The most distinctive feature of the site was a phenylalanine on a loop rich in proline, part of a CesT family type III secretion chaperone from an unclassified Shewanella. Chaperones of this family hold secreted proteins ready for export. Everything said here about structure and binding was computed, not observed in an experiment.

Target sequence: MITTWLAQLGIASLNSAEDVFNITVDQGPNILFEKELGDWLMAARIGPCPRDLSQGKWLVMLQINGPFSPMAPFHITVDTAGDILLWSRISESEISLELLNLRYQALLEYYTYLDNFLYKEESTEAQVTPRTMTGSFNFV

The binder was an antibody Fv, numbered sequentially along each chain.

Starting design, heavy then light chain: VH: DVHLQESGPGLVKPSQSLSLTCYVTGYSINHGGLWTWIRQFPGNKLEWMGYINYDGRSYYNPSLKNRISITRDTSKNQFFLKLNSVTAEDTASYYCAALFLPALIFVLYWGQGTTLTVSS VL: QIVLTQSPAIMSASPGEKVTLTCSASSTVYDVLLYWYQQKPGSSPKLWIYSGSKLYSGVPARFSGSGSGTSYSLTISSLEAEDGASYFCHQLLLDELTFGGGTKLEIK

Folding the sequences together gives this model.
Amino acid sequence: MITTWLAQLGIASLNSAEDVFNITVDQGPNILFEKELGDWLMAARIGPCPRDLSQGKWLVMLQINGPFSPMAPFHITVDTAGDILLWSRISESEISLELLNLRYQALLEYYTYLDNFLYKEESTEAQVTPRTMTGSFNFV
Amino acid sequence: DVHLQESGPGLVKPSQSLSLTCYVTGYSINHGGLWTWIRQFPGNKLEWMGYINYDGRSYYNPSLKNRISITRDTSKNQFFLKLNSVTAEDTASYYCAALFLPALIFVLYWGQGTTLTVSS
Amino acid sequence: QIVLTQSPAIMSASPGEKVTLTCSASSTVYDVLLYWYQQKPGSSPKLWIYSGSKLYSGVPARFSGSGSGTSYSLTISSLEAEDGASYFCHQLLLDELTFGGGTKLEIK
Repeated sequence: MITTWLAQLGIASLNSAEDVFNITVDQGPNILFEKELGDWLMAARIGPCPRDLSQGKWLVMLQINGPFSPMAPFHITVDTAGDILLWSRISESEISLELLNLRYQALLEYYTYLDNFLYKEESTEAQVTPRTMTGSFNFV
Repeated sequence: DVHLQESGPGLVKPSQSLSLTCYVTGYSINHGGLWTWIRQFPGNKLEWMGYINYDGRSYYNPSLKNRISITRDTSKNQFFLKLNSVTAEDTASYYCAALFLPALIFVLYWGQGTTLTVSS
Repeated sequence: QIVLTQSPAIMSASPGEKVTLTCSASSTVYDVLLYWYQQKPGSSPKLWIYSGSKLYSGVPARFSGSGSGTSYSLTISSLEAEDGASYFCHQLLLDELTFGGGTKLEIK
């Protein structure tokens, strides 16, 4: 399913491991797909945990991670390196090309939103932060 | 773009139940977002009533206690409000709305609203 | 539960005047969760100011928001006739979606 979907997008993910796919979006996230016991984890690294994020912004981060969040089914966590991860779980029984398209587009939107929310100065300065692409993620 | 449209009877007698339907186009209600009911009383006061999320779980304003129910039909892409035991104090304009997070800004996308009068 | 109080309920002003609308909270509200909506008669409310001070897309620059803690305000630097509307403050906690009672701004 993932390989068929990648082909429809024109993305050459050539990893032959059936349980792991890593794709790079031009000027966007590195997206990891990893299969775990009948489910797929779809994840992107946003960046390092900010040191001085305001208390209200942390409250927003917690609210959007809750079960009644309008961002659901996406969740946020911190990996063992201290980087913020955006992730979603896709059941193998529910996976389809249509669902993958919807989750991919939503992930790209939320990646951009989180990047701006966490790292962009509110003084309207233009910012582009290059991101280092890395392999598999480690969940905390 | 998501579009929402309310439909309902316009007039309900005291002690009966009001029932409203929200027709949603441009987004599948089981794929994300919070599907919400808000009412506006004749004095312009707005009251959040509750919502149903993309997986069918509902959360309600405690002030409406056990007389509110919000449900959905994903095959029709519709969600519903039922309010039991209505009184004249339930006379209001009723809006359905979708809550999303564009740019992590909590944005309500509102329907047109429908006026519901409780009168004998 | 947090109560948002807007006073006065009705305000009148002439074009060109500076107008300030207030929103008081019964307990602390973080500015990133404090929103303002504009509603014209016969229309649904529209998002106007988010995160206490930021203008939503298409909102004229004469509008501004400020405040912290329990006291927030929306200011129109030079009132225009099209600004006649009801303005609501709104606090966004997902289990405590709370609106203020609104202020109706009438143009003289």

The phenylalanine was F68, in the loop P67 to P73. Beside it lay helices offering I64, L102, Y110, Y113, L114 and F117, and on the other flank G56, L59 and V60. Residues without a prefix belong to the target; H: and L: mark the binder's chains. At the start, H:L34 covered F68, S69 and P70, H:L101 and H:L104 reached the helices, and L:Y30, L:V32 and L:L33 covered the G56 to V60 stretch. L:K54 formed a salt bridge with E122.

The first design carried H:L34Y + H:Y54I. H:L34 sat in CDR-H1 against F68, S69 and P70, while H:Y54, in CDR-H2, lay on A72 and P73. The pair is predicted to bind more weakly than the starting design, which remained the running best. Neither new side chain could be placed reliably, so new contacts are unknown. Tyrosine may have been too large and polar for the leucine's place, but the two changes were not separated.

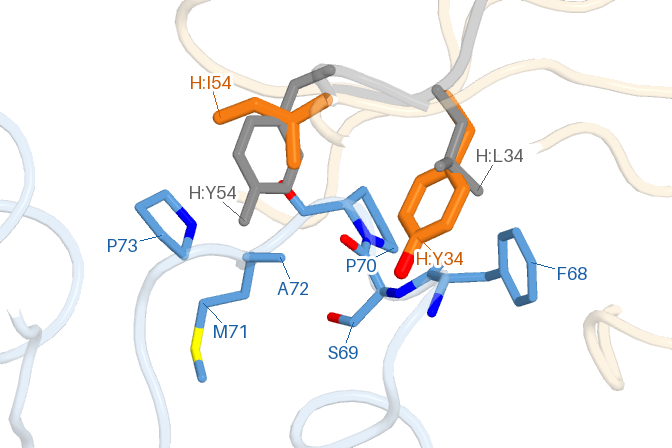
H:L34Y + H:Y54I near F68, S69, P70, A72 and P73, laid onto the earlier design's pose; old side chains gray, new ones orange, target residues blue. These views use one predicted model apiece and draw its polar contacts as dashes; only those that persist from model to model count as bonds in the text.

The next design made one change, H:L99Y. In CDR-H3, H:L99 packed against P70. The tyrosine version scored below the running best and was set aside. The model offered no dependable position for H:Y99. A plausible reason is size: tyrosine is bulkier than leucine and adds a polar hydroxyl at a greasy contact.

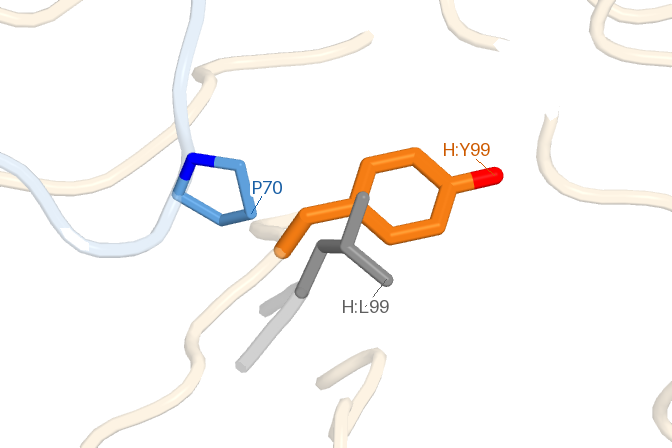
H:L99Y beside P70.

Three changes came together in H:G32T + H:A103I + H:L104E. H:G32 only grazed A72, H:A103 rested on Y113, and H:L104 was buried against Y113, L114 and F117. This design also scored below the running best, which stayed unchanged. Its interface was not modelled with confidence. Glutamate would bring a negative charge to a largely hydrophobic patch, a likely handicap, though the other two changes may have contributed.

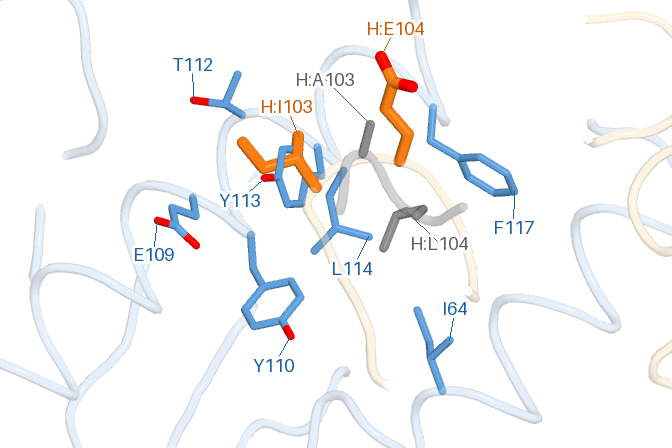
H:L104E + H:A103I near Y113, L114 and F117, laid onto the earlier design's pose.

H:L101W + H:A103V altered the same loop again. H:L101 touched I64, P70 and M71, and H:A103 touched Y113. The design is predicted to bind more tightly than neither its parent nor any equal of it: it fell below the running best and was not kept. No trustworthy contacts emerged for the new residues. Both side chains were larger than those they replaced, so crowding is one possible cause, with the blame undivided.

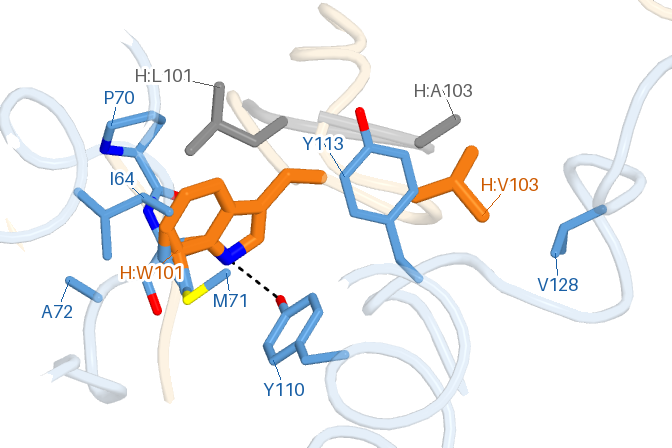
H:L101W + H:A103V near I64, P70, M71 and Y113.

On the light chain, L:L33Y replaced a CDR-L1 leucine that lay on L59 and V60. With this single change the design is predicted to bind more weakly, and L:L33 was retained. Where the tyrosine would settle remained unclear in the model. Its extra bulk and hydroxyl probably suited these two aliphatic residues less well than leucine did.

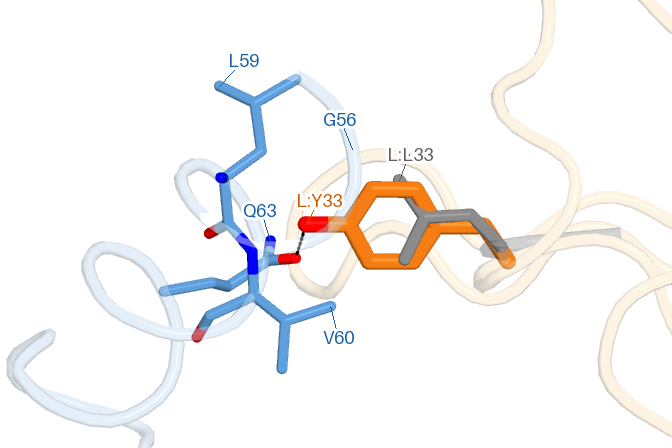
L:L33Y near L59 and V60.

H:P102V changed a CDR-H3 residue that made only slight contact with Y113. The design scored above the running best and replaced it, so H:V102 was carried forward. The valine still only skimmed Y113. Elsewhere, H:L104 gained I64, while H:N53 lost both its contact with F68 and its side-chain hydrogen bond to the backbone of P67, and L:Y30 let go of G56. These contacts, with more lost than gained, do not explain the improvement.

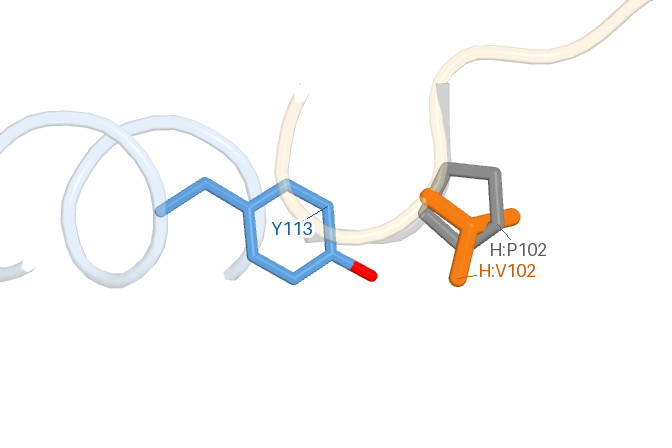
H:P102V beside Y113.

Starting from that design, H:Y54Q + H:L104T + L:Y50E were combined. H:Y54 covered A72 and P73; H:L104 now packed on I64, Y113, L114 and F117; L:Y50, a framework residue, had no steady target contact. The result scored far below the running best, which stood. None of the three replacements had a reliable modelled position. Threonine is smaller and more polar than leucine, so weaker hydrophobic packing at H:104 may have mattered, but the design does not isolate it.

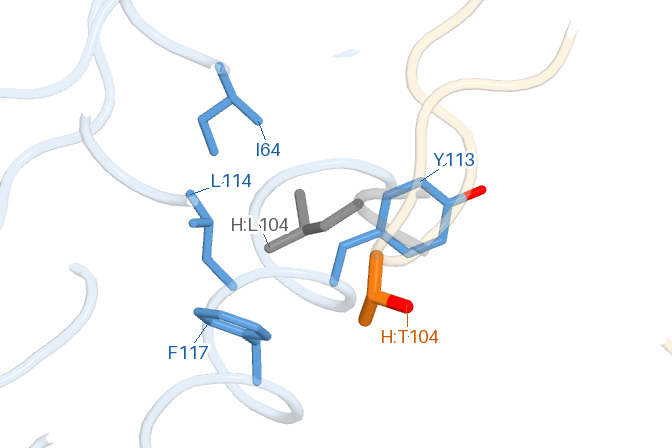
H:L104T near I64, Y113, L114 and F117, laid onto the earlier design's pose.

H:V102L then tested a longer aliphatic side chain where valine lightly touched Y113. The design is predicted to bind more weakly, and valine stayed. The model could not settle the leucine's contacts. The added size may have been poorly accommodated, though such a slight original contact gives little to reason from.

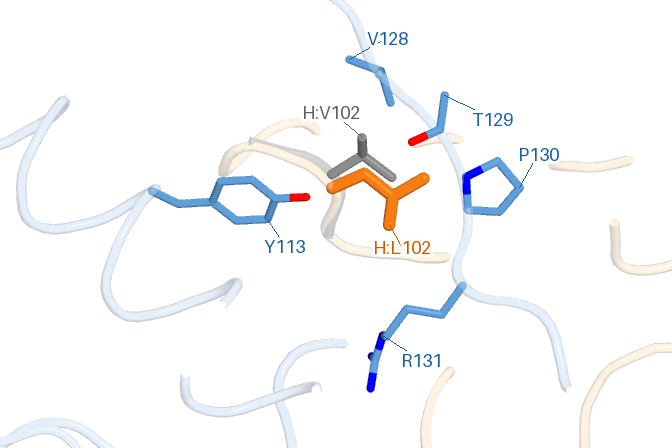
H:V102L near Y113.

The next design joined H:H31Y + H:V102P + H:A103G. H:H31, in CDR-H1, packed on L102; H:V102 brushed Y113; H:A103 packed on Y113. Position 102 thus returned to its original proline. The design scored far above the running best and took its place, carrying all three changes forward. H:Y31 kept L102 and added a hydrogen bond to E98, whereas H:P102 and H:G103 made only light contact with Y113. The new polar contact is the clearest visible gain, but no variant separated it from the other changes.

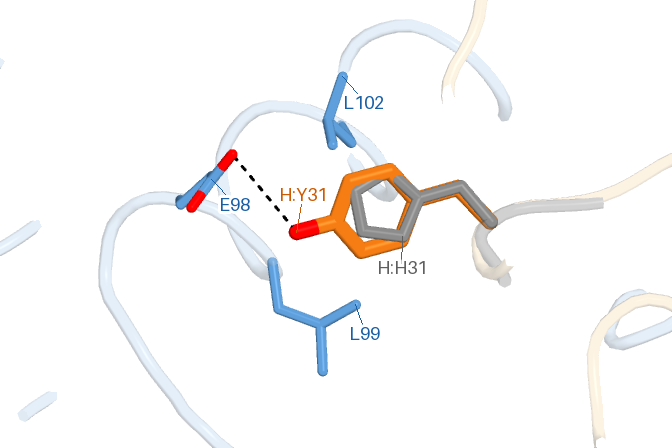
H:H31Y near E98 and L102.

H:L104F followed alone. In this background H:L104 packed on I64, Y110, Y113, L114 and F117. Phenylalanine scored below the running best, and leucine was kept. This time the pose was clear: H:F104 held every one of those contacts and added M71. Contact alone therefore does not account for the loss; the larger, flatter ring may simply have fitted less well.

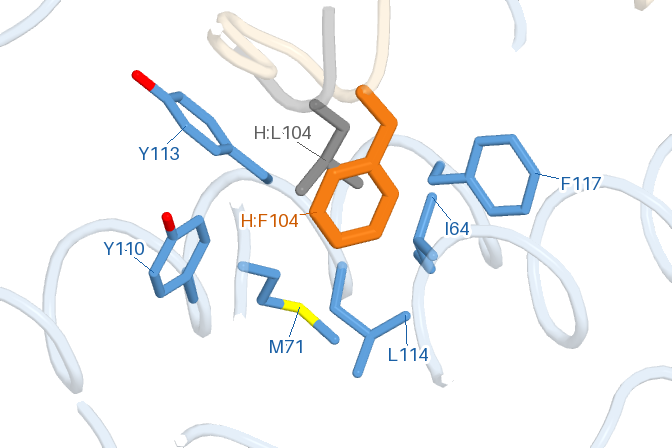
H:L104F near I64, M71, Y110, Y113, L114 and F117.

H:G33A + L:L92P changed one residue on each chain. H:G33 lightly touched P70 and A72, and L:L92, in CDR-L3, made a hydrogen bond to Q63 through its backbone. The design scored above the running best, so both changes were carried forward. H:A33 grazed only P70, and L:P92 had no steady contact. The pose also shifted: H:N53 and H:R57 came onto F68 and H:F106 onto V60, while H:L101 lost M71 and H:F106 lost Q63. Fuller coverage of F68 may have helped, but neither change can be credited alone.

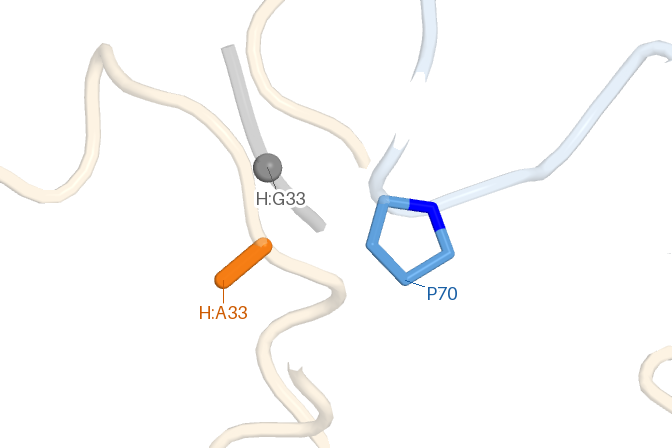
H:G33A beside P70.

Three light-chain changes formed L:L55R + L:Y56K + L:D95F. L:L55 skimmed T124 and A126, L:Y56 skimmed A126, and L:D95 skimmed Q63. The design scored level with the running best, which was left in place. L:R55 and L:K56 had no steady contact, but L:F95 packed on P67 and F68, and H:P102 gained V128. The new hydrophobic contacts may have offset losses elsewhere; the combination cannot show this directly.

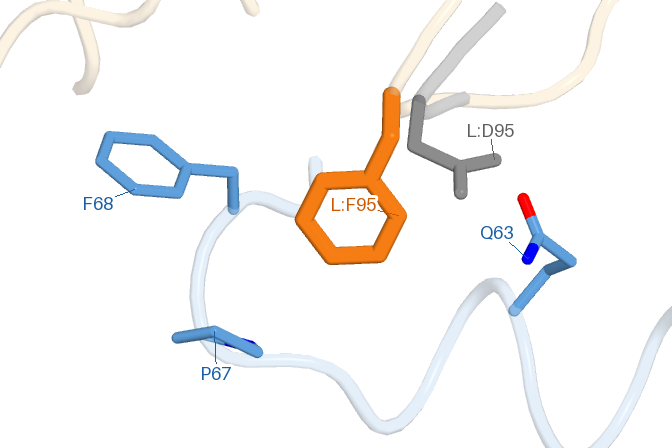
L:D95F near Q63, P67 and F68.

H:Y59L replaced a CDR-H2 tyrosine that packed on F68. It made no appreciable difference to the score, and the running best kept its tyrosine. H:L59 still packed on F68, which suggests that either a hydrophobic or an aromatic side chain can serve there.

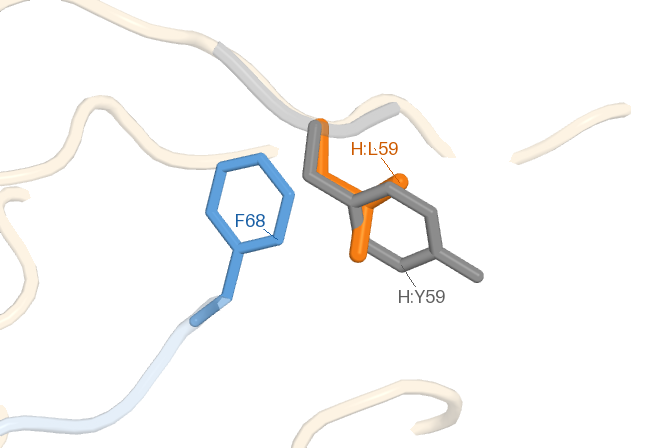
H:Y59L beside F68.

H:L104G + L:D95F paired the central CDR-H3 leucine, against I64, Y110, Y113, L114 and F117, with the aspartate that skimmed Q63. The design scored far below the running best and was not adopted. H:G104 merely grazed Y113 and F117, and H:L101 lost Y110. L:F95 again packed on P67 and F68, and H:A33 gained a backbone-to-backbone hydrogen bond with P70. Because L:D95F had also been part of the level-scoring design, the missing leucine side chain is the likelier cause.

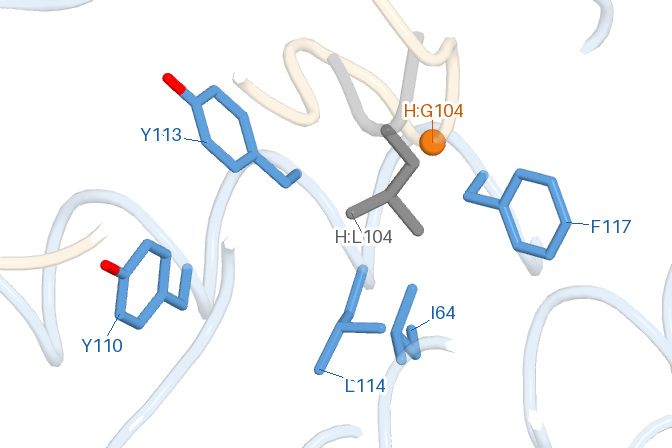
H:L104G near I64, Y110, Y113, L114 and F117.

The overall best was therefore the design that introduced H:G33A + L:L92P. Relative to the start it carried H:H31Y, H:G33A, H:A103G and L:L92P, with proline at H:102 as at the outset. It scored far above the starting design, and its interface was modelled with confidence.

Best design, heavy then light chain: VH: DVHLQESGPGLVKPSQSLSLTCYVTGYSINYGALWTWIRQFPGNKLEWMGYINYDGRSYYNPSLKNRISITRDTSKNQFFLKLNSVTAEDTASYYCAALFLPGLIFVLYWGQGTTLTVSS VL: QIVLTQSPAIMSASPGEKVTLTCSASSTVYDVLLYWYQQKPGSSPKLWIYSGSKLYSGVPARFSGSGSGTSYSLTISSLEAEDGASYFCHQPLLDELTFGGGTKLEIK

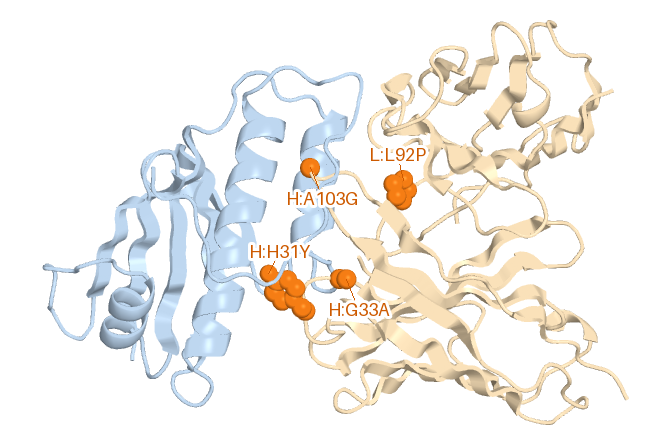
The whole complex, target pale blue and binder pale orange, with the side chains that differ from the start as orange spheres.

Taken together, the predictions favor a binder that buries hydrophobic side chains against both the F68 loop and the neighboring helices. H:104 carried the clearest demand: leucine, facing I64, Y110, Y113, L114 and F117. Phenylalanine alone scored lower there, and glutamate, threonine and glycine all appeared in weaker-scoring combinations. Leucine was also favored at H:99 against P70 and at L:33 against L59 and V60, where tyrosine was tested alone. Leucine at H:34 and H:101 has softer support, since their replacements came with other changes.

H:54 is best left as tyrosine on A72 and P73, though isoleucine and glutamine were never tried there alone. At H:59, tyrosine and leucine looked interchangeable against F68. Tyrosine at H:31, on L102, and a small residue at H:103 belong to the favored design, but their separate effects are unknown, as are those of H:A33 and L:P92. H:102 remains unsettled: valine beat proline in one background, leucine fell below valine, and proline returned within a better combination.

L:K54, which pairs with the acidic E122, and L:L94, whose backbone hydrogen-bonds to Q63, were never varied; keeping them is the cautious choice. The main things to avoid are shrinking H:L104 or making it polar or charged, and adding bulk at the tested leucine contacts on the assumption that more surface means a better score.